The target is the heme-degrading monooxygenase HmoA from Burkholderiales: MILEVASLMIRPGGQAAFEAAFEKAQRLIVGIDGYLSHELQHSIEHEHHYTLLIEWRSLEAPTLGFRKSPGFLRWRELLQEHLEVPPSIEHFQAVAAPARAFRPD

The starting binder is a nanobody, numbered sequentially along its chain: QVQLVETGGGLVQPGGSLKLSCAASGSISSFDQVGWYRQAPGKQRELVATMFKGGGVYSEDSVKGRFTISRDNAKNTVYLQMNSLKPEDTAVYYCNALNLGWSYDDYWGQGTQVTVSS

Predicted structure:
């Protein structure tokens, strides 16, 4: 599993419009081979900062598969005007021997 | 525009070694990723190993410990050292350079054949 973390800096005053655009755009990633899940989060400290978290089966799914898909141009078209700068993107994988996760239920 | 040319493929016996080279017509140090993909007959192209602008390396699990990616920025060349070759490594190997921004750019070589057979 690969975690993609995209830092999104939204143009001032555009948060509602961005969130509406993202609602449409997210449909373009859910059908991509290797997609697992995603979540859009809004920063509490910085009102124009969002983080998009996407879980992928492989590194090439976001970096090659999505980028080459018919939906990528539409994704860019829907989202580009809302961002102050291009997204900052990084990919993560779990440490090889993580500590046991504990969740109270 | 950057052109990529792979060399170093060939026929090798199981357990053997090959070193692939990818010569670029321009600077490779500015790309977000530069690396190697492979495609066996009837299969999808898959990532083998890639090197990131930030210095990190990522390899497919099946080649970890056997294949090593490296580069020489002065020669604009990326290498794939392949050791302990197996029949399942038989494929066409492609060099690739990627930029991942809104202006997504990718460049591919024409590929070099690697055949692992007795």
């Amino acid at each position: 599993m690969i975690l993609e973390v995209a830092s999104l800096m939204i143009r001032p005053g555009g948060q509602a419009a961005f969130e509406a655009a993202f609602e449409k755009a997210q449909r373009l990633i859910v059908g991509i081979d290797g997609y697992l899940s995603h979540e859009l989060q809004h920063s509490i400290e910085h009102e124009h900062h969002y983080t998009l978290l996407i879980e992928w089966r492989s590194l090439e799914a976001p970096t090659l598969g999505f980028r080459k898909s018919p939906g990528f141009l539409r994704w860019r078209e829907l989202l580009q005007e809302h961002l102050e700068v291009p997204p900052s993107i990084e990919h993560f994988q779990a440490v090889a021997a993580p500590a046991r996760a504990f969740r109270p239920d | 525009q950057v052109q990529l040319v792979e060399t170093g493929g060939g026929l090798v016996q199981p357990g053997g070694s090959l070193k692939l080279s990818c010569a670029a017509s321009g600077s490779i140090s500015s790309f977000d990723q530069v690396g190697w993909y492979r495609q066996a007959p009837g299969k999808q192209r898959e990532l083998v190993a890639t090197m990131f602008k930030g210095g990190g390396v990522y390899s497919e699990d099946s080649v970890k410990g056997r294949f090593t990616i490296s580069r020489d920025n002065a020669k604009n060349t990326v290498y794939l050292q392949m050791n302990s070759l197996k029949p399942e490594d038989t494929a066409v190997y492609y060099c690739n350079a990627l930029n991942l921004g809104w202006s997504y750019d990718d460049y591919w070589g024409q590929g070099t054949q690697v055949t692992v057979s007795s």

Every structure and every statement about binding below comes from computational prediction, not from measurement.

## Mutant 1: position 58

With aspartate in place of Tyr58 in the nanobody's CDR2, predicted affinity decreases sharply. The tyrosine lies against the target's Ile2, Leu59 and Gln93, whereas the mutant cannot be placed reliably on the target. A short, charged side chain probably makes a poor cover for this largely nonpolar patch. Tyr58 stays.

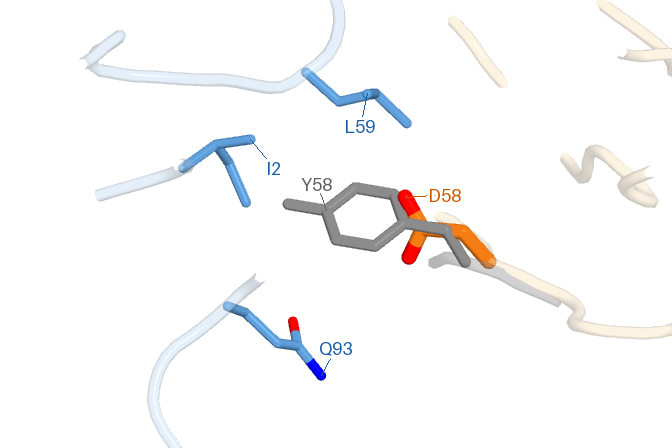
Aspartate in place of Tyr58 near the target's Ile2, Leu59 and Gln93, with the old side chain gray, the new one orange and target residues blue. Throughout, dashed lines are the polar contacts of just the one model drawn; some don't hold up in repeat predictions, and the text doesn't count them.

## Mutant 2: position 103

Aspartate in place of Ser103, in CDR3, gives a mutant predicted to bind more tightly than the starting design. The serine only grazes the target's Arg76, but the carboxylate forms a salt bridge with it, which likely explains the gain. Asp103 is carried forward.

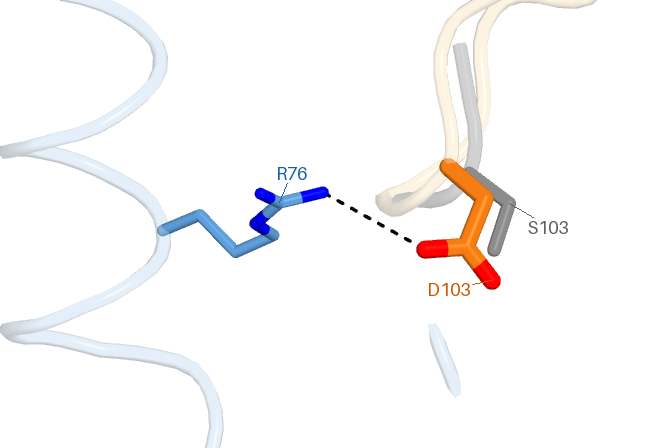
Aspartate in place of Ser103, with the target's Arg76.

## Mutant 3: positions 33, 58 and 102

This mutant has asparagine in place of Gln33 in CDR1, isoleucine in place of Tyr58 and threonine in place of Trp102 in CDR3. It is predicted to bind far more weakly than the best design so far, and no dependable complex emerges. Gln33 normally rests on the target's Thr63, Tyr58 covers the Leu59 patch, and Trp102 spreads over Trp75, Arg76, Gln80, Pro86 and Pro87. Each replacement is smaller, so lost packing is plausible, but no single mutation can be blamed.

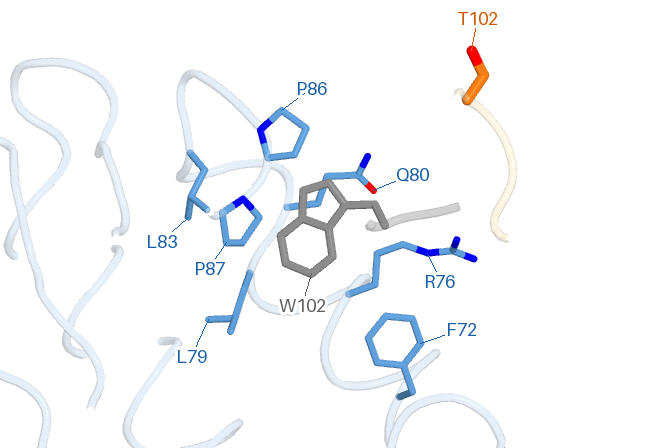
Threonine in place of Trp102, laid onto the earlier pose, with target residues including Arg76, Gln80, Pro86 and Pro87.

## Mutant 4: position 104

Predicted affinity decreases with isoleucine in place of Tyr104 in CDR3. The tyrosine reaches the target's Arg67, Lys68 and Phe72, and the isoleucine keeps only Phe72. The loop gains backbone hydrogen bonds to the target's Arg67 but loses the Asp103 salt bridge, which may be part of the cost. Tyr104 is retained.

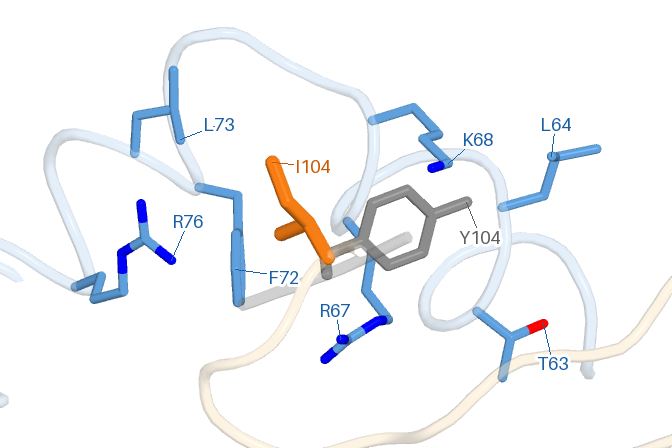
Isoleucine in place of Tyr104, with target residues including Arg67, Lys68, Phe72 and Arg76.

## Mutant 5: position 52

Leucine in place of Phe52, in CDR2, leaves predicted affinity essentially unchanged. The phenylalanine just brushes the target's Leu59 and the leucine makes no lasting contact, so there seems to be little to lose here. The mutation is not kept.

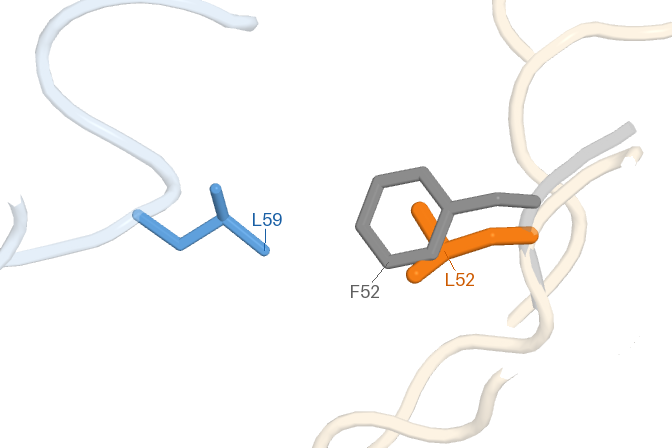
Leucine in place of Phe52, with the target's Leu59.

## Mutant 6: position 33

With methionine in place of Gln33, the nanobody is predicted to bind more tightly. Both side chains sit against the target's Thr63, so the contacts alone do not explain the gain. A flexible nonpolar chain may suit the threonine's methyl group better than an amide does. The best design so far now carries Met33 and Asp103.

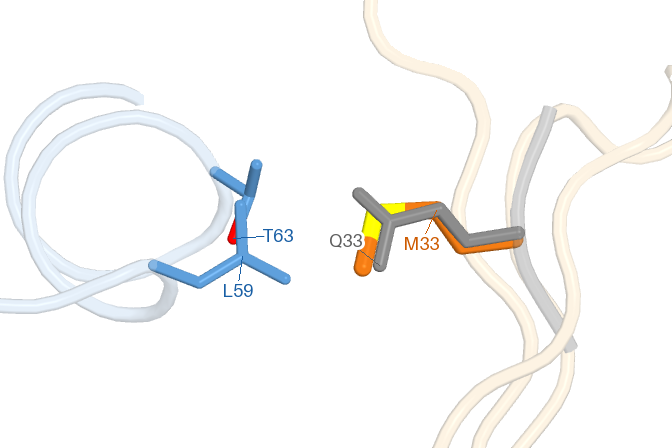
Methionine in place of Gln33, with the target's Leu59 and Thr63.

## Mutant 7: positions 52, 58 and 100

Here leucine in place of Phe52 and aspartate in place of Tyr58 join phenylalanine in place of Leu100 in CDR3. Predicted affinity decreases greatly. Phe100 reaches beyond the target's Thr63 to Ile89 and His91, but the nanobody shifts, and its framework residues Tyr37 and Leu47 come off the target's Leu64 and Leu59. Asp58 lands near the target's Glu60, where repulsion is likely. Given the first mutant, it is the natural suspect, though not isolated here.

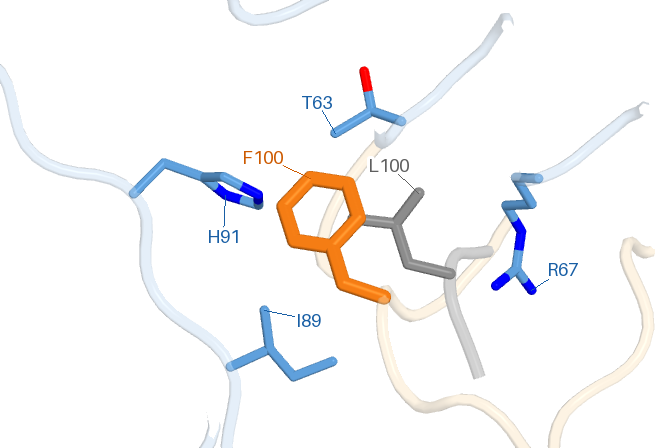
Phenylalanine in place of Leu100, with the target's Thr63, Arg67, Ile89 and His91.

## Mutant 8: position 98

The mutant with glutamine in place of Leu98, in CDR3, is predicted to bind more weakly. The leucine only skims the target's Thr63 and Leu64, while the glutamine hydrogen-bonds to Arg67 and the Thr63 backbone. However, the nanobody's Leu100 loses Thr63, its Tyr58 loses Ile2 and Gln93, and its Glu46 approaches the target's Glu60. The new bonds apparently do not pay for these changes, and Leu98 stays.

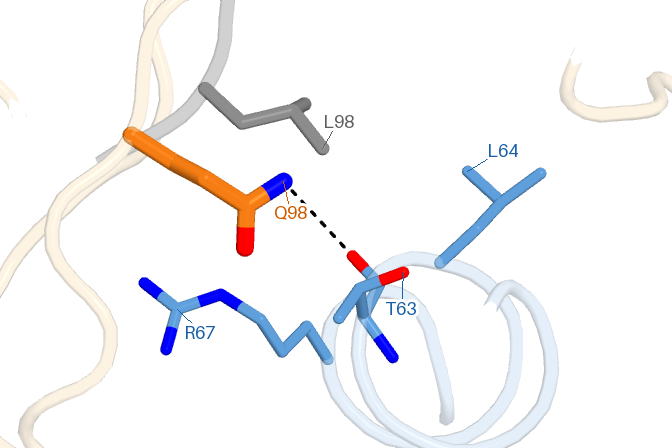
Glutamine in place of Leu98, with the target's Thr63, Leu64 and Arg67.

## Mutant 9: position 104

Isoleucine in place of Tyr104 comes up again, now alongside Met33, and predicted affinity decreases. The side chain trades the target's Arg67 and Lys68 for Phe72 and Leu73. These are reasonable nonpolar partners, but once more Asp103 loses its salt bridge to the target's Arg76, suggesting that the two neighboring positions are coupled. The best design so far is unchanged.

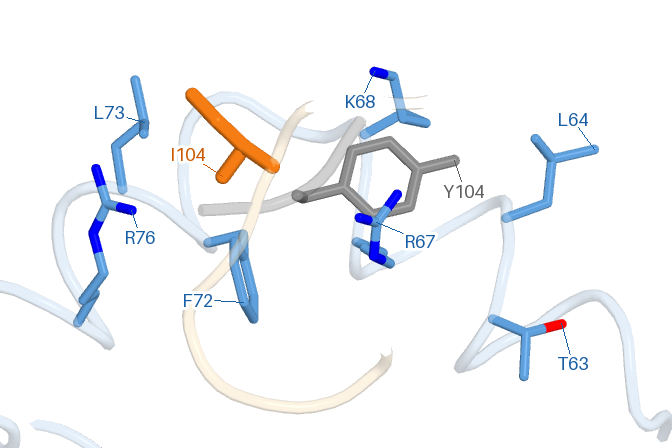
Isoleucine in place of Tyr104, with target residues including Arg67, Lys68, Phe72 and Leu73.

## Mutant 10: position 106

Predicted affinity holds about level with tyrosine in place of Asp106 in CDR3. The salt bridge to the target's Lys68 disappears, but the ring still lies against that lysine, and the nanobody's Leu98, Leu100 and Tyr104 pick up contacts around the target's Thr63 and Arg67. These may offset the lost charge pair. Asp106 remains.

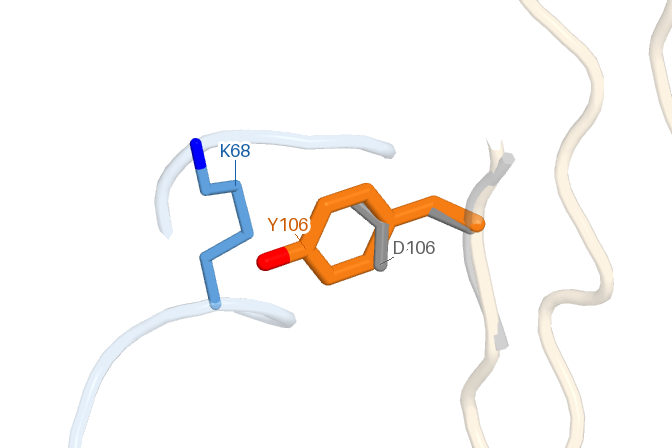
Tyrosine in place of Asp106, with the target's Lys68.

## Mutant 11: positions 58, 98 and 103

Combining aspartate in place of Tyr58 with phenylalanine in place of both Leu98 and Asp103 yields a nanobody predicted to bind more weakly. Phe98 meets the target's Arg67 and Lys68, and Phe103 swaps the salt bridge for broad packing on Arg76, Leu79, Gln80, Leu83, Pro86 and Pro87. Yet the binder moves, its Met33 and Tyr37 lose their footing, and Asp58 again faces the target's Glu60. Added aromatic contact does not seem to make up for this, and none of the mutations is kept.

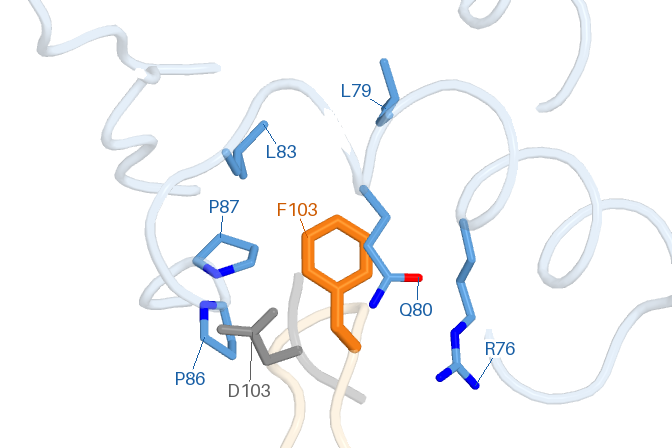
Phenylalanine in place of Asp103, with the old binder laid onto the new pose, near the target's Arg76, Leu79, Gln80, Leu83, Pro86 and Pro87.

## Mutant 12: positions 58, 103 and 104

With leucine in place of Tyr58, serine in place of Asp103 and phenylalanine in place of Tyr104, predicted affinity decreases. Leu58 holds only the target's Leu59. Ser103 has no charge to offer Arg76 and bonds through its backbone to Arg67, while Phe104 moves from Arg67 and Lys68 to Phe72, Leu73 and Arg76. The nanobody's Leu100 also loses its hold on the target's Thr63 and Arg67. The costs cannot be separated, and the mutant is set aside.

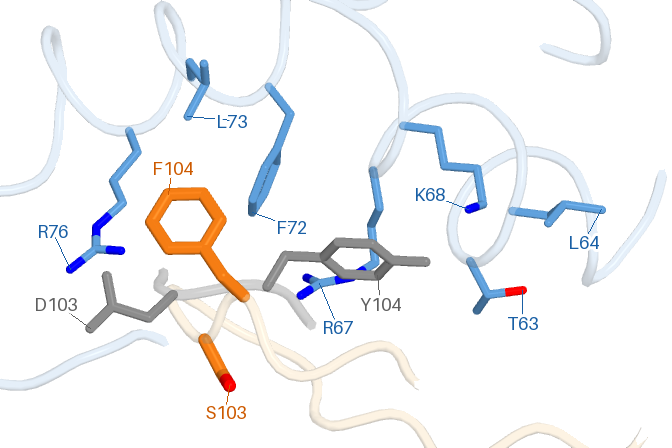
Phenylalanine in place of Tyr104 and serine in place of Asp103, with target residues including Arg67, Phe72, Leu73 and Arg76.

## Mutant 13: positions 56, 103 and 104

Serine in place of Gly56 in CDR2, serine in place of Asp103 and isoleucine in place of Tyr104 together give a mutant predicted to bind more tightly. Position 56 makes no stable target contact before or after. The Ser103 backbone bonds to the target's Arg67, and Ile104 now lies on Arg76, the former salt-bridge partner. The nanobody's Leu98 settles onto the target's Thr63 and its Arg45 onto Leu64, while Tyr58 gives up Ile2 and Gln93.

Ile104 lowered predicted affinity beside Asp103, so its value appears to depend on context, though either serine could be responsible. All three mutations join Met33 in the best design so far.

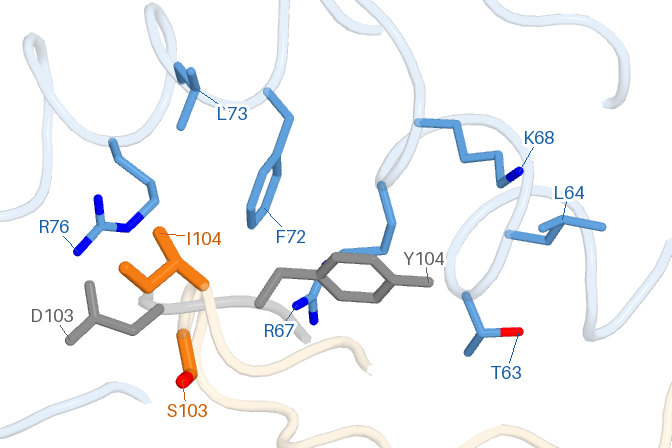
Isoleucine in place of Tyr104 and serine in place of Asp103, with target residues including Arg67, Lys68 and Arg76.

## Mutant 14: position 98

Histidine in place of Leu98 brings a large decrease in predicted affinity. The leucine now touches both Thr63 and Arg67 on the target, and the histidine keeps only Arg67. The nanobody's Arg45 also leaves the target's Leu64. As with glutamine, a polar group seems a poor substitute against this helix, and Leu98 is kept.

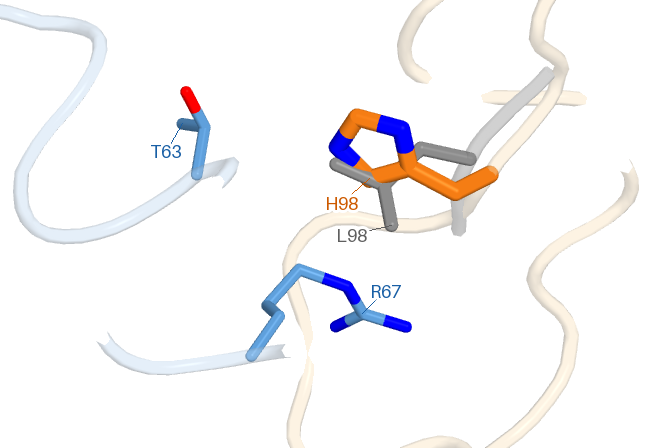
Histidine in place of Leu98, with the target's Thr63 and Arg67.

## Mutant 15: position 99

With isoleucine in place of Asn99 in CDR3, the nanobody is predicted to bind much more weakly. Either residue bonds to the target's Arg67 through its backbone, so direct contact does not explain the result. Elsewhere, the nanobody's Leu98 and Arg45 lose the target's Thr63 and Leu64, although Leu100 and Trp102 gain some packing. The asparagine may help shape the loop, and it stays.

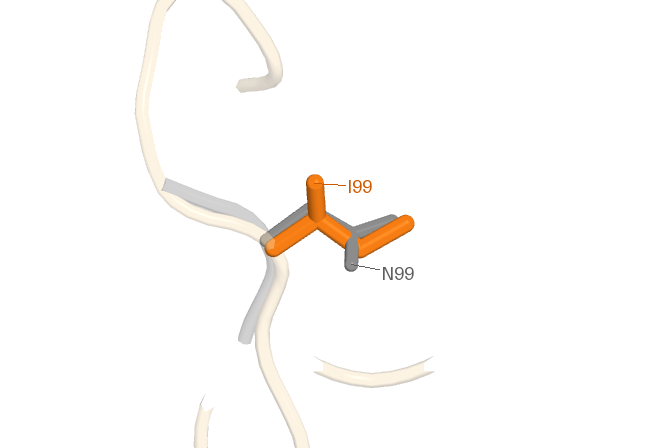
Isoleucine in place of Asn99, with no target residue close enough to be drawn.

## Mutant 16: position 106

Predicted affinity decreases steeply with alanine in place of Asp106, and the model no longer settles on a binding mode. In this design the aspartate has only a glancing contact with the target's Arg67, too little to account for the loss. Since tyrosine was tolerated in an earlier background, a charge may not be essential, and alanine may simply be too small to support the present loop. Asp106 is retained.

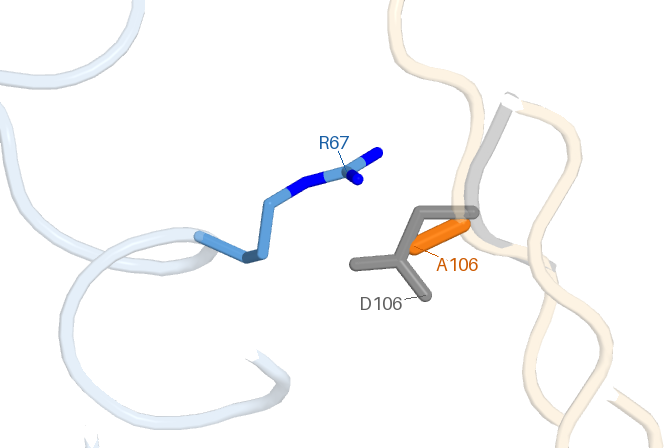
Alanine in place of Asp106, laid onto the earlier pose, with the target's Arg67.

## Mutant 17: positions 98, 102 and 105

A mutant with asparagine in place of Leu98, phenylalanine in place of Trp102 and serine in place of Asp105, all in CDR3, is predicted to bind far more weakly. Asn98 hardly reaches the target's Thr63, and Ser105 loses the backbone bond to Arg67. Phe102 keeps most of the tryptophan's partners and adds Gln80, but misses Leu8. The result fits the other polar substitutions at 98, without isolating that mutation.

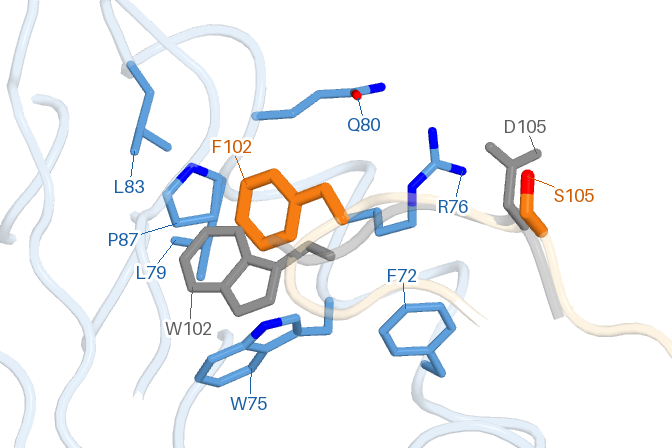
Phenylalanine in place of Trp102 and serine in place of Asp105, with target residues including Trp75, Arg76, Leu79, Leu83 and Pro87.

## What the target wants

The best design overall is mutant 13, which differs from the start by Met33, Ser56 and Ile104. It is predicted to bind far more tightly than the starting nanobody, with a confidently modelled interface.

Its sequence is: QVQLVETGGGLVQPGGSLKLSCAASGSISSFDMVGWYRQAPGKQRELVATMFKGGSVYSEDSVKGRFTISRDNAKNTVYLQMNSLKPEDTAVYYCNALNLGWSIDDYWGQGTQVTVSS

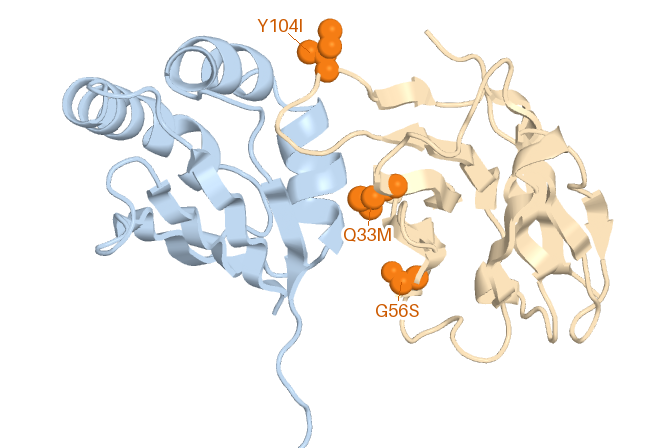
The final complex, with the target pale blue, the binder pale orange and the side chains that differ from the start as orange spheres.

The predictions favor nonpolar and aromatic cover along the target's helical stretch from Leu59 to Arg67. The nanobody's Leu47 and Tyr58 lie on Leu59, its Met33 and Leu98 on Thr63, and its Tyr37, Trp108 and Arg45 on Leu64. They also favor keeping a large aromatic at binder position 102, where tryptophan meets the target's Leu8, Trp75, Leu79, Leu83 and Pro87, although this residue is never changed alone.

The target's Arg67 is held by backbone hydrogen bonds from the nanobody's Asn99, Ser103 and Asp105, so the shape of CDR3 probably matters as much as its side chains. The target's Arg76 accepts either a salt bridge from Asp103 or packing from Ile104, and the predictions prefer the latter only in the design that also has Ser56 and Ser103.

They disfavor aspartate at binder position 58, near the target's Glu60, and polar residues at 98. They also argue against isoleucine at 99 and alanine at 106, where the existing side chains seem to matter despite scarcely touching the target.